# Tuning a minibinder against an archaeal Mrr domain

Our starting design is a 69-residue helical minibinder, and its target is an archaeal protein containing a type IV restriction endonuclease Mrr domain.

Target sequence: MTRRIKFTDYIRRIAEANPKLAEKLYKVYKEAIDKLSFKALHKLLDLILENVKAFGTWQNAGRARAYLFEEFMVKLLSKHLKGYRILHGERVEIENGYKMEFDIVVKRDSKIIAFIECKVDMDAARLKTSALSLMLAKSAYPSSKTLIVYLNSNVDEKLLNIVGRNVDGIIRLNEKNLKRIEGKILH

Starting design: DRRRRLKLFRFVIKLFKFLFFEFDDDDPELVAEVFELVRKVLFSDDVNAEEVAEEFEAVVRKHRRKRRQ

Structure prediction before any mutation:
């Protein structure tokens, strides 16, 4: 099972070679996560792309952006969905002997309420693979809600509509759409 | 019932690999046909593995023919 790396672990590694960058990243990170600031989140996502070498490879920087967004979502949902457990990178049994890992799983009273896949930059491949994974989750847990939540997308509307028939929602996250996401999870 | 579900589950994985590795082009008709087949496999009560395999091969032949044009 692959553990999701916390963004502070990336910062700690960076601090060894570039303590000024680590301090800058940490300040913006704390604002994004502690205050649930969308502006700070987007600023931090941009800072990661501006400093790819500090994260290692382009692939590592992309992974750091993904885990950061997931971390933000966990905090956001935990604040707004009282009485629910918000699980990050949870492995769930879909078929006997077969487990799948989902970005976010929402539970109440040991029941799975929702599966949420998070995409910083959604493209056609990520849309298709996320939708397939969520369909498998829905097959195993028919009462669950299945959502894709994204920040940016280059997917054309026709493909989005075709694939969107197979999940309970595909929603762009911003300040204006937060209540819509909560509504899809709960009802 | 359980062995039948495992066979159908493996076909869903195969359909996913087909979409991801065989076609880079996101032809809406292909995507719609594959996701419709996935829905049938996962949520229909009376699907068998041989029928699914035949339907999948038909989708593959159709879209390979289109690509050659």
């Amino acid at each position: 099972m692959t553990r999701r790396i916390k963004f502070t672990d990336y910062i700690r590694r960076i601090a060894e070679a570039n303590p000024k960058l680590a301090e800058k990243l940490y300040k913006v990170y704390k604002e994004a996560i502690d205050k649930l600031s969308f502006k700070a989140l987007h600023k931090l996502l941009d800072l990661i792309l501006e400093n790819v070498k500090a994260f290692g490879t382009w692939q590592n920087a992309g992974r750091a952006r993904a885990y950061l967004f997931e971390e933000f979502m966990v905090k956001l949902l935990s604040k707004h969905l009282k009485g629910y457990r918000i699980l990050h990178g949870e492995r769930v049994e879909i078929e006997n002997g077969y487990k799948m890992e989902f970005d976010i799983v929402v539970k109440r009273d040991s029941k799975i309420i929702a599966f949420i896949e998070c995409k910083v930059d959604m493209d056609a491949a990520r849309l298709k693979t996320s939708a397939l994974s969520l369909m498998l989750a829905k097959s195993a847990y028919p009462s669950s809600k299945t959502l894709i939540v994204y920040l940016n997308s280059n997917v054309d509307e026709k493909l989005l509509n075709i694939v969107g028939r197979n999940v309970d929602g595909i929603i762009r996250l911003n300040e204006k759409n937060l209540k819509r996401i909560e509504g899809k999870i709960l009802h | 019932d359980r062995r039948r579900r495992l066979k159908l589950f493996r076909f869903v994985i195969k359909l996913f690999k087909f979409l991801f590795f065989e076609f880079d082009d996101d032809d809406p008709e292909l995507v719609a046909e594959v996701f419709e087949l996935v829905r049938k496999v996962l949520f229909s009560d009376d699907v068998n593995a041989e029928e699914v395999a035949e339907e999948f091969e038909a989708v593959v032949r159709k879209h390979r023919r289109k690509r050659r044009q």

The binder lays two helices against a largely helical surface. Its first reaches target residues Glu95, Tyr98, Leu132 and Leu136, while its second runs along the target from Lys158 past Met135 to Ser139. Between them, binder Asp26 forms a salt bridge with target Lys128.

Every structure and effect on binding here is computed from a predicted interface, not measured. Each variant makes swaps in the binder and is compared with the baseline, the best design so far.

## 1. Does the binder bind better with Phe9→Leu/Phe35→His?

No, it is predicted to bind far worse, with no reliable placement on the target. In the baseline, Phe9 touches target Tyr98 and Leu136, and Phe35 nestles among target Lys128, Ala131, Met135, Val163 and Asn166. Smaller, polar histidine may suit that niche poorly, though either swap could be responsible.

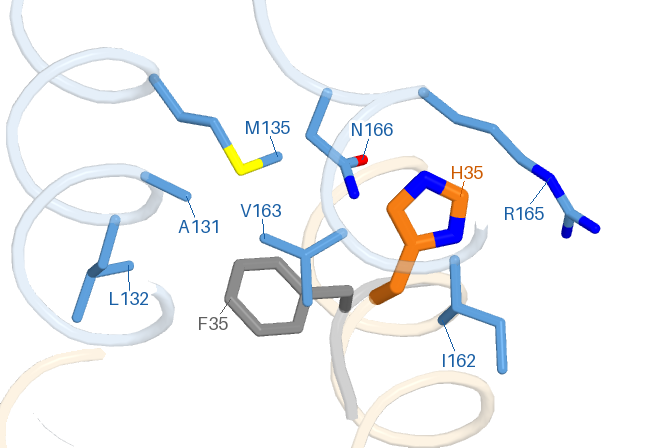
Phe35→His, laid onto the baseline pose near target Ala131, Met135 and Val163, with the old side chain gray, the new one orange and target residues blue. Only one of the repeated predictions is pictured each time, with dashes for its possible hydrogen bonds; the text counts only contacts that most of the models share.

## 2. How would Phe9→Tyr/Leu42→Arg change the interaction?

It would be expected to weaken sharply, and again no convincing pose emerges. Leu42 normally rests against target Met135, Leu136 and Ser139. Putting a charge on that greasy patch is plausibly costlier than adding a hydroxyl to Phe9.

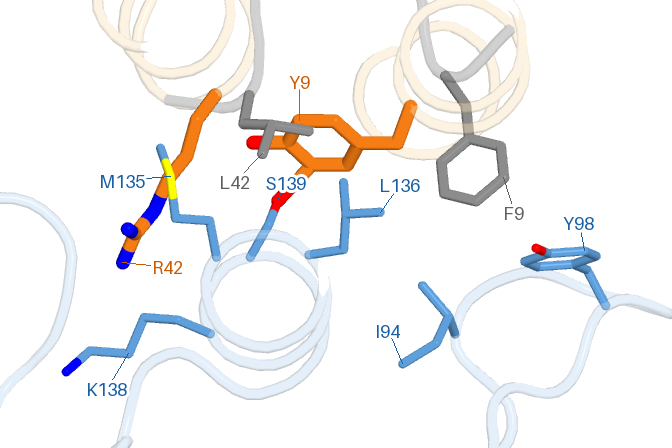
Phe9→Tyr/Leu42→Arg, with target Tyr98, Met135, Leu136 and Ser139.

## 3. Does Arg39→Ala/Phe43→Leu compromise binding?

Yes, predicted binding suffers badly. Arg39 lies along target Met135 and hydrogen-bonds to target Asn166, whereas alanine only grazes the methionine. Leucine loses Phe43's hold on target Lys138 and Ser139. Both replacements seem too short.

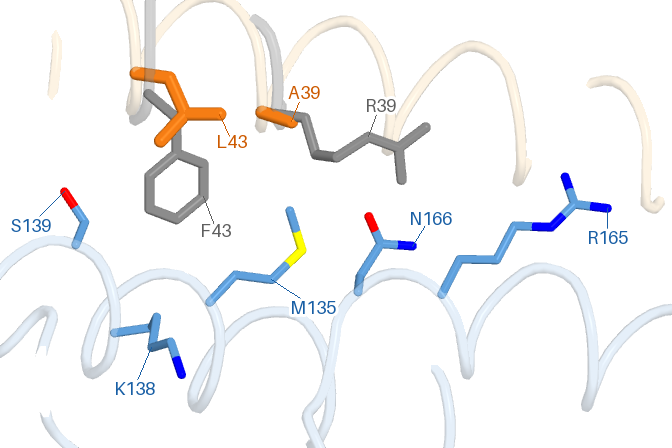
Arg39→Ala/Phe43→Leu, with target Met135, Lys138, Ser139 and Asn166.

## 4. Does Phe16→Ala/Pro28→Phe leave binding intact?

Yes, and it improves the prediction, so both swaps enter the baseline. Early in the second helix, Pro28 touches only target Lys158, but phenylalanine spreads across target Asp156, Lys158, Leu159 and Ile162. Ala16 gives up target Thr129 while keeping target Leu132, which binder Ile13 now also reaches. The extra nonpolar packing probably outweighs the loss of Asp26's salt bridge.

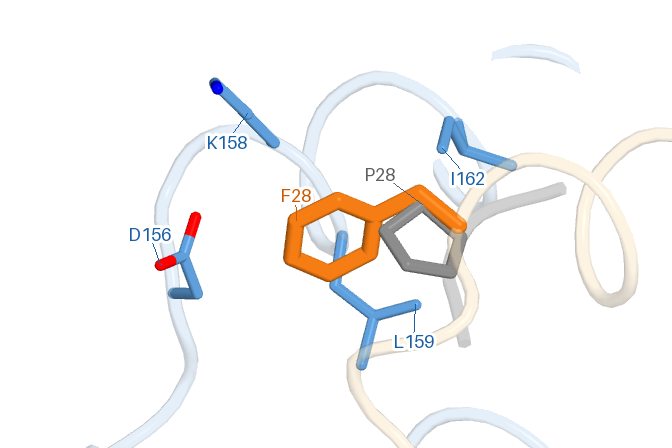
Pro28→Phe, with target Asp156, Lys158, Leu159 and Ile162.

## 5. Is binding stronger with Asp25→Glu/Phe43→Leu?

No, it is predicted to be weaker. In this baseline, loop residue Asp25 forms the salt bridge to target Lys128. The longer glutamate stays against target Ala124 but loses that pairing, so matching the charge is apparently not enough. Leu43 again makes no lasting contact.

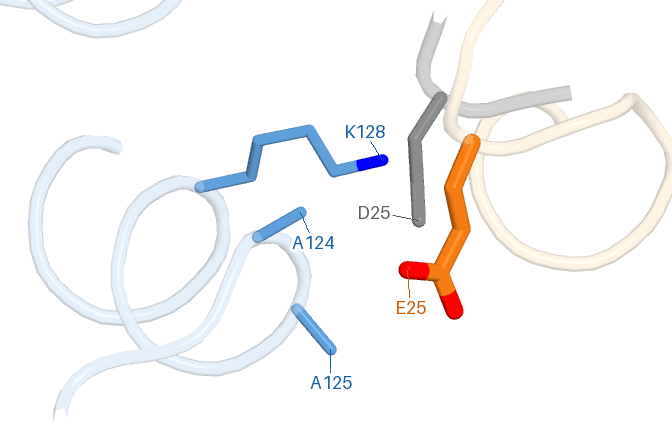
Asp25→Glu, with target Ala124, Ala125 and Lys128.

## 6. What would Phe28→Val/Leu42→Phe do to the interaction?

It would weaken it, by prediction. Valine keeps only target Ile162 from the patch that Phe28 covers. At position 42, the bulkier ring touches target Leu136 but loses target Met135. All these side chains are hydrophobic, which suggests that size and shape matter too.

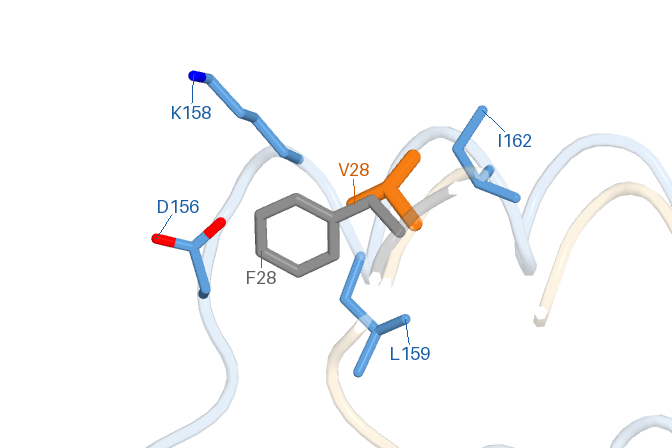
Phe28→Val, with target Asp156, Lys158, Leu159 and Ile162.

## 7. Is binding compromised by Ile13→Val/Arg39→Lys?

Yes, modelled binding drops. Valine, one carbon shorter, scarcely reaches target Leu132, and binder Lys17 and Phe20 slip off that leucine too. Lysine preserves Arg39's charge but merely brushes target Met135, Arg165 and Asn166. The hydrogen bond disappears, perhaps because it needs arginine's longer reach.

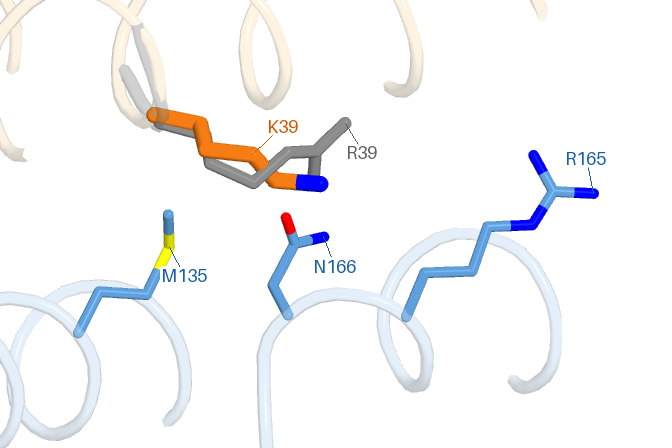
Arg39→Lys, with target Met135, Arg165 and Asn166.

## 8. Does binding survive Phe20→Leu/Phe35→Met intact?

No, it is predicted to be severely impaired. Methionine retains target Lys128 and Val163 but abandons target Ala131, Leu132, Met135 and Asn166. On the first helix, Leu20 keeps target Lys128 and loses target Leu132. A slim, flexible chain seems unable to fill the space held by Phe35's ring.

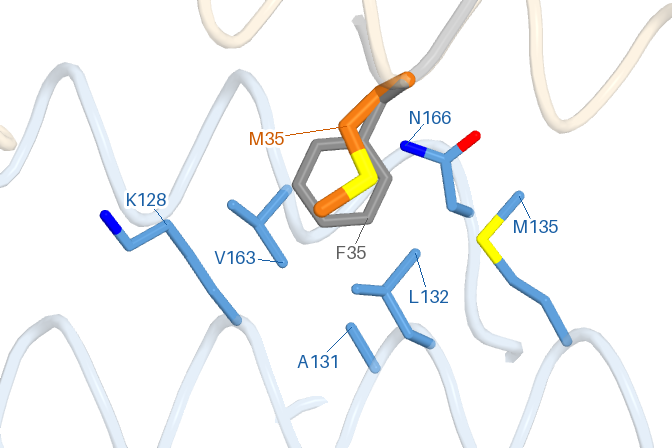
Phe35→Met, with target Lys128, Ala131, Leu132, Met135, Val163 and Asn166.

## 9. Does the binder hold on better with Val38→Ala/Arg39→Phe?

No, the prediction is worse. Val38 sits against target Leu132 and Met135, which alanine hardly reaches. Phe39 still covers the methionine but cannot hydrogen-bond to target Asn166. Thinner packing and the missing polar link may both contribute.

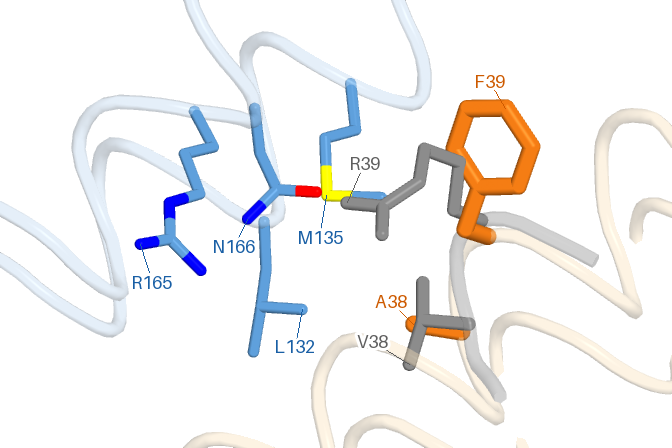
Val38→Ala/Arg39→Phe, with target Leu132, Met135, Arg165 and Asn166.

## 10. How would Phe28→Arg/Leu42→Ile affect the interaction?

It would weaken it greatly, according to the model. Arg28 gains a salt bridge to target Asp156, but brings its positive charge close to target Lys158 and loses target Leu159. Isoleucine, branched nearer the backbone than Leu42, keeps target Met135 but misses target Leu136. The new ion pair apparently cannot cover those costs.

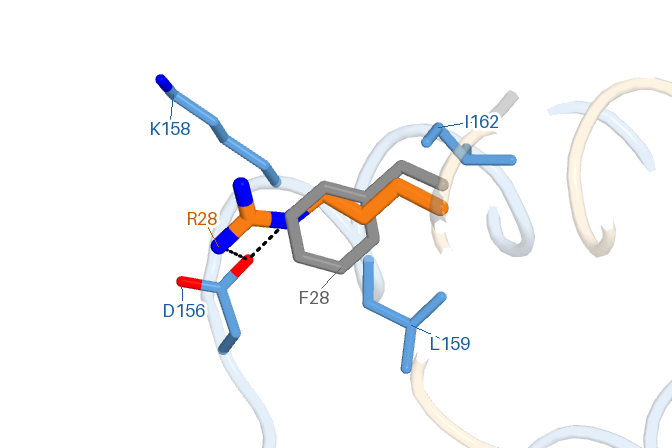
Phe28→Arg, with target Asp156, Lys158, Leu159 and Ile162.

## 11. Does Phe35→Val/Phe43→His undermine binding?

Yes, predicted binding falls steeply, and the binder's position becomes uncertain. Valine is much smaller than the central ring it replaces, and histidine is more polar than the ring lying on target Met135, Lys138 and Ser139. Without a trustworthy pose, these remain only likely causes.

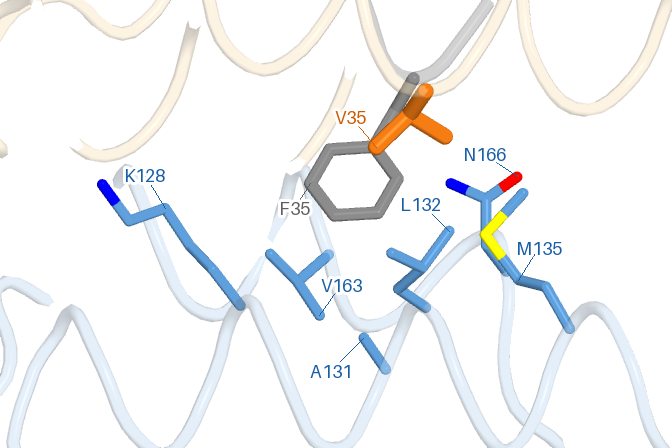
Phe35→Val, with target Lys128, Ala131, Leu132, Met135, Val163 and Asn166.

## 12. Does Arg10→Lys/Phe28→Asn preserve binding?

No, it is expected to impair it. Lys10 rests on target Tyr98 just as arginine does, while small, polar Asn28 keeps only target Ile162. The contacts point to the missing ring as the likelier cause.

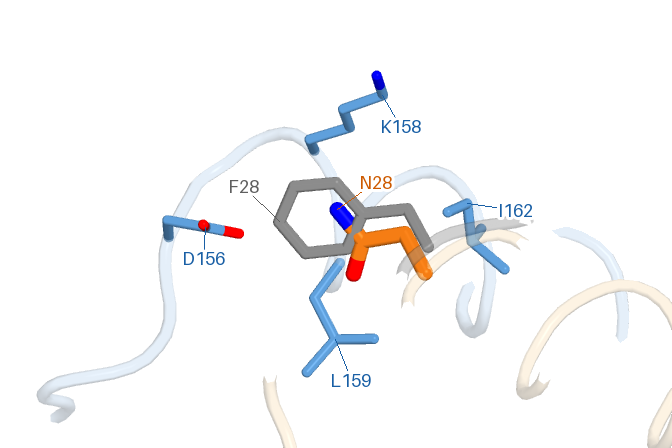
Phe28→Asn, with target Asp156, Lys158, Leu159 and Ile162.

## 13. Does the binder bind better with Asp24→Pro/Val60→Glu?

Yes, it is predicted to bind better, and this variant becomes the baseline. Neither position touches the target consistently before or after, so contacts do not explain the gain. Proline might stiffen the loop, and glutamate might suit the binder's third helix better than valine, but both ideas are guesses.

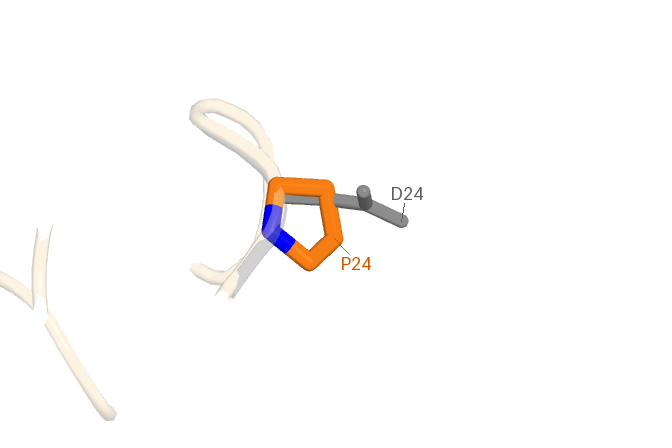
Asp24→Pro, with no target residue near enough to be drawn.

## 14. How would Arg3→Ala/Phe9→Ala alter the interaction?

It likely wouldn't change predicted binding, and the baseline stays. Arg3 only skims target Glu95 and Asn96, so it has little to lose. Ala9 gives up most of Phe9's contact with target Leu136. That ring looks dispensable here, though it may have mattered more in the starting design, where it also reached target Tyr98.

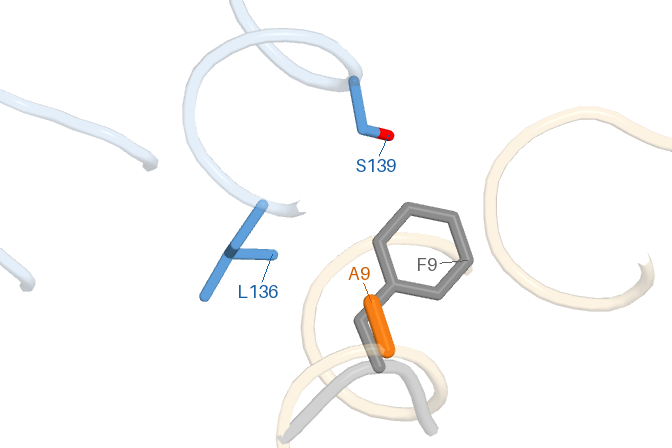
Phe9→Ala, with target Leu136 and Ser139.

## 15. Does Leu8→Lys/Phe20→Leu compromise binding?

Yes, computed binding is weaker. Position 8 stays off the interface, and Leu20 keeps target Lys128 and Leu132, adding a backbone hydrogen bond to the lysine. However, binder Ile13 and Ala16 lose target Leu132, and binder Leu6 loses target Tyr98. The first helix may sit less well, despite a new salt bridge from its Arg10 to target Glu95.

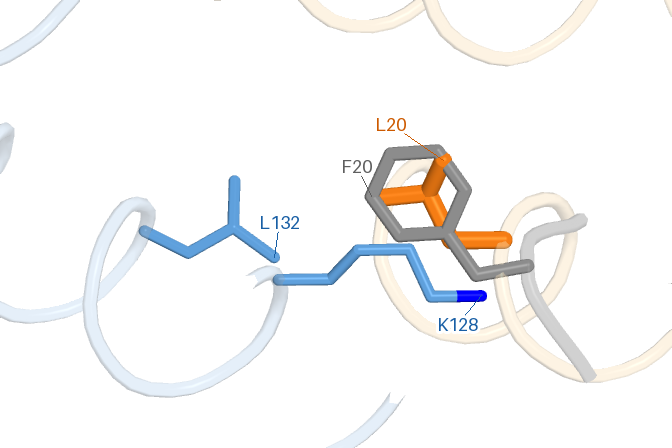
Phe20→Leu, with target Lys128 and Leu132.

## 16. Does Phe20→Leu/Glu54→Arg leave binding intact?

Yes, predicted binding is essentially untouched, so the baseline stands. Position 54, on the third helix, has no regular target contact either way. Leu20 loses target Leu132 but makes the backbone hydrogen bond to target Lys128, and binder Phe21 picks up target Ala125 and Lys128. Leucine can evidently be tolerated here, hinting that its partner swaps contributed to the earlier losses.

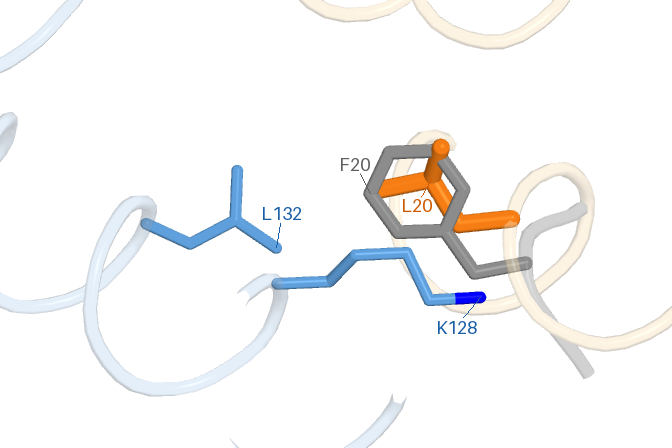
Phe20→Leu, with target Lys128 and Leu132.

## 17. Is binding any better with Arg10→Gln/Phe35→Tyr?

No, it is predicted to be about the same, and neither swap is kept. Tyr35 preserves most of the ring's packing and hydrogen-bonds to the backbone of target Lys128. Gln10 loosens its contact with target Tyr98, while binder Arg5 gains a salt bridge to target Glu95. Unlike histidine, methionine or valine, tyrosine retains the benzene ring this niche seems to prefer.

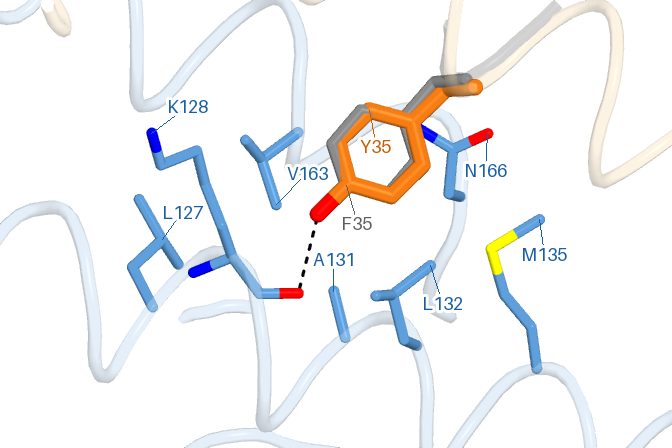
Phe35→Tyr, with target Lys128, Ala131, Leu132, Met135, Val163 and Asn166.

## What this target wants from a binder

The best design is variant 13, carrying Phe16→Ala/Asp24→Pro/Pro28→Phe/Val60→Glu. It is predicted to bind far better than the starting design, with a confidently modelled interface.

Final design: DRRRRLKLFRFVIKLAKFLFFEFPDDDFELVAEVFELVRKVLFSDDVNAEEVAEEFEAVERKHRRKRRQ

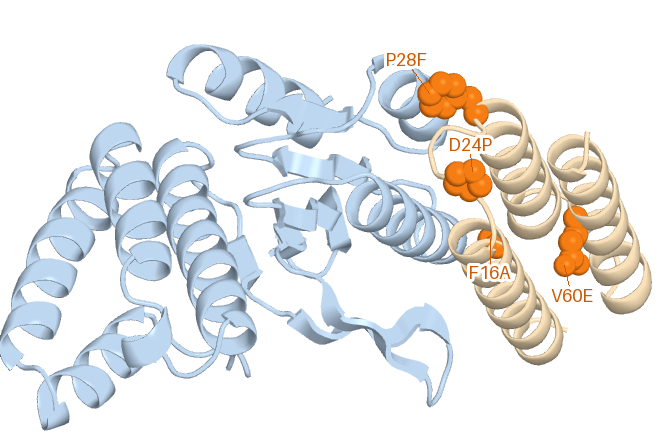
The final complex, with the target pale blue, the binder pale orange and side chains that differ from the start as orange spheres.

Because the swaps come in pairs, the lessons for individual positions are inferences. The predictions favor an interface carried by the binder's second helix: phenylalanine at 28 over target Leu159 and Ile162, phenylalanine or tyrosine at 35 beside target Ala131 and Val163, and phenylalanine at 43 against target Lys138 and Ser139. Between those rings, they favor Val38 and Leu42 flanking target Met135, and Arg39 reaching target Asn166.

Elsewhere, they favor binder Ile13 and Ala16 against target Leu132, Asp25 paired with target Lys128, and the Pro24/Glu60 combination away from the interface. Binder positions 3, 9, 10 and 20 appear more forgiving.

The changes they disfavor are shrinking the second helix's rings, placing positive charge at binder position 28 or 42, and replacing Asp25, Arg39 or Leu42 with look-alikes that miss the original contacts.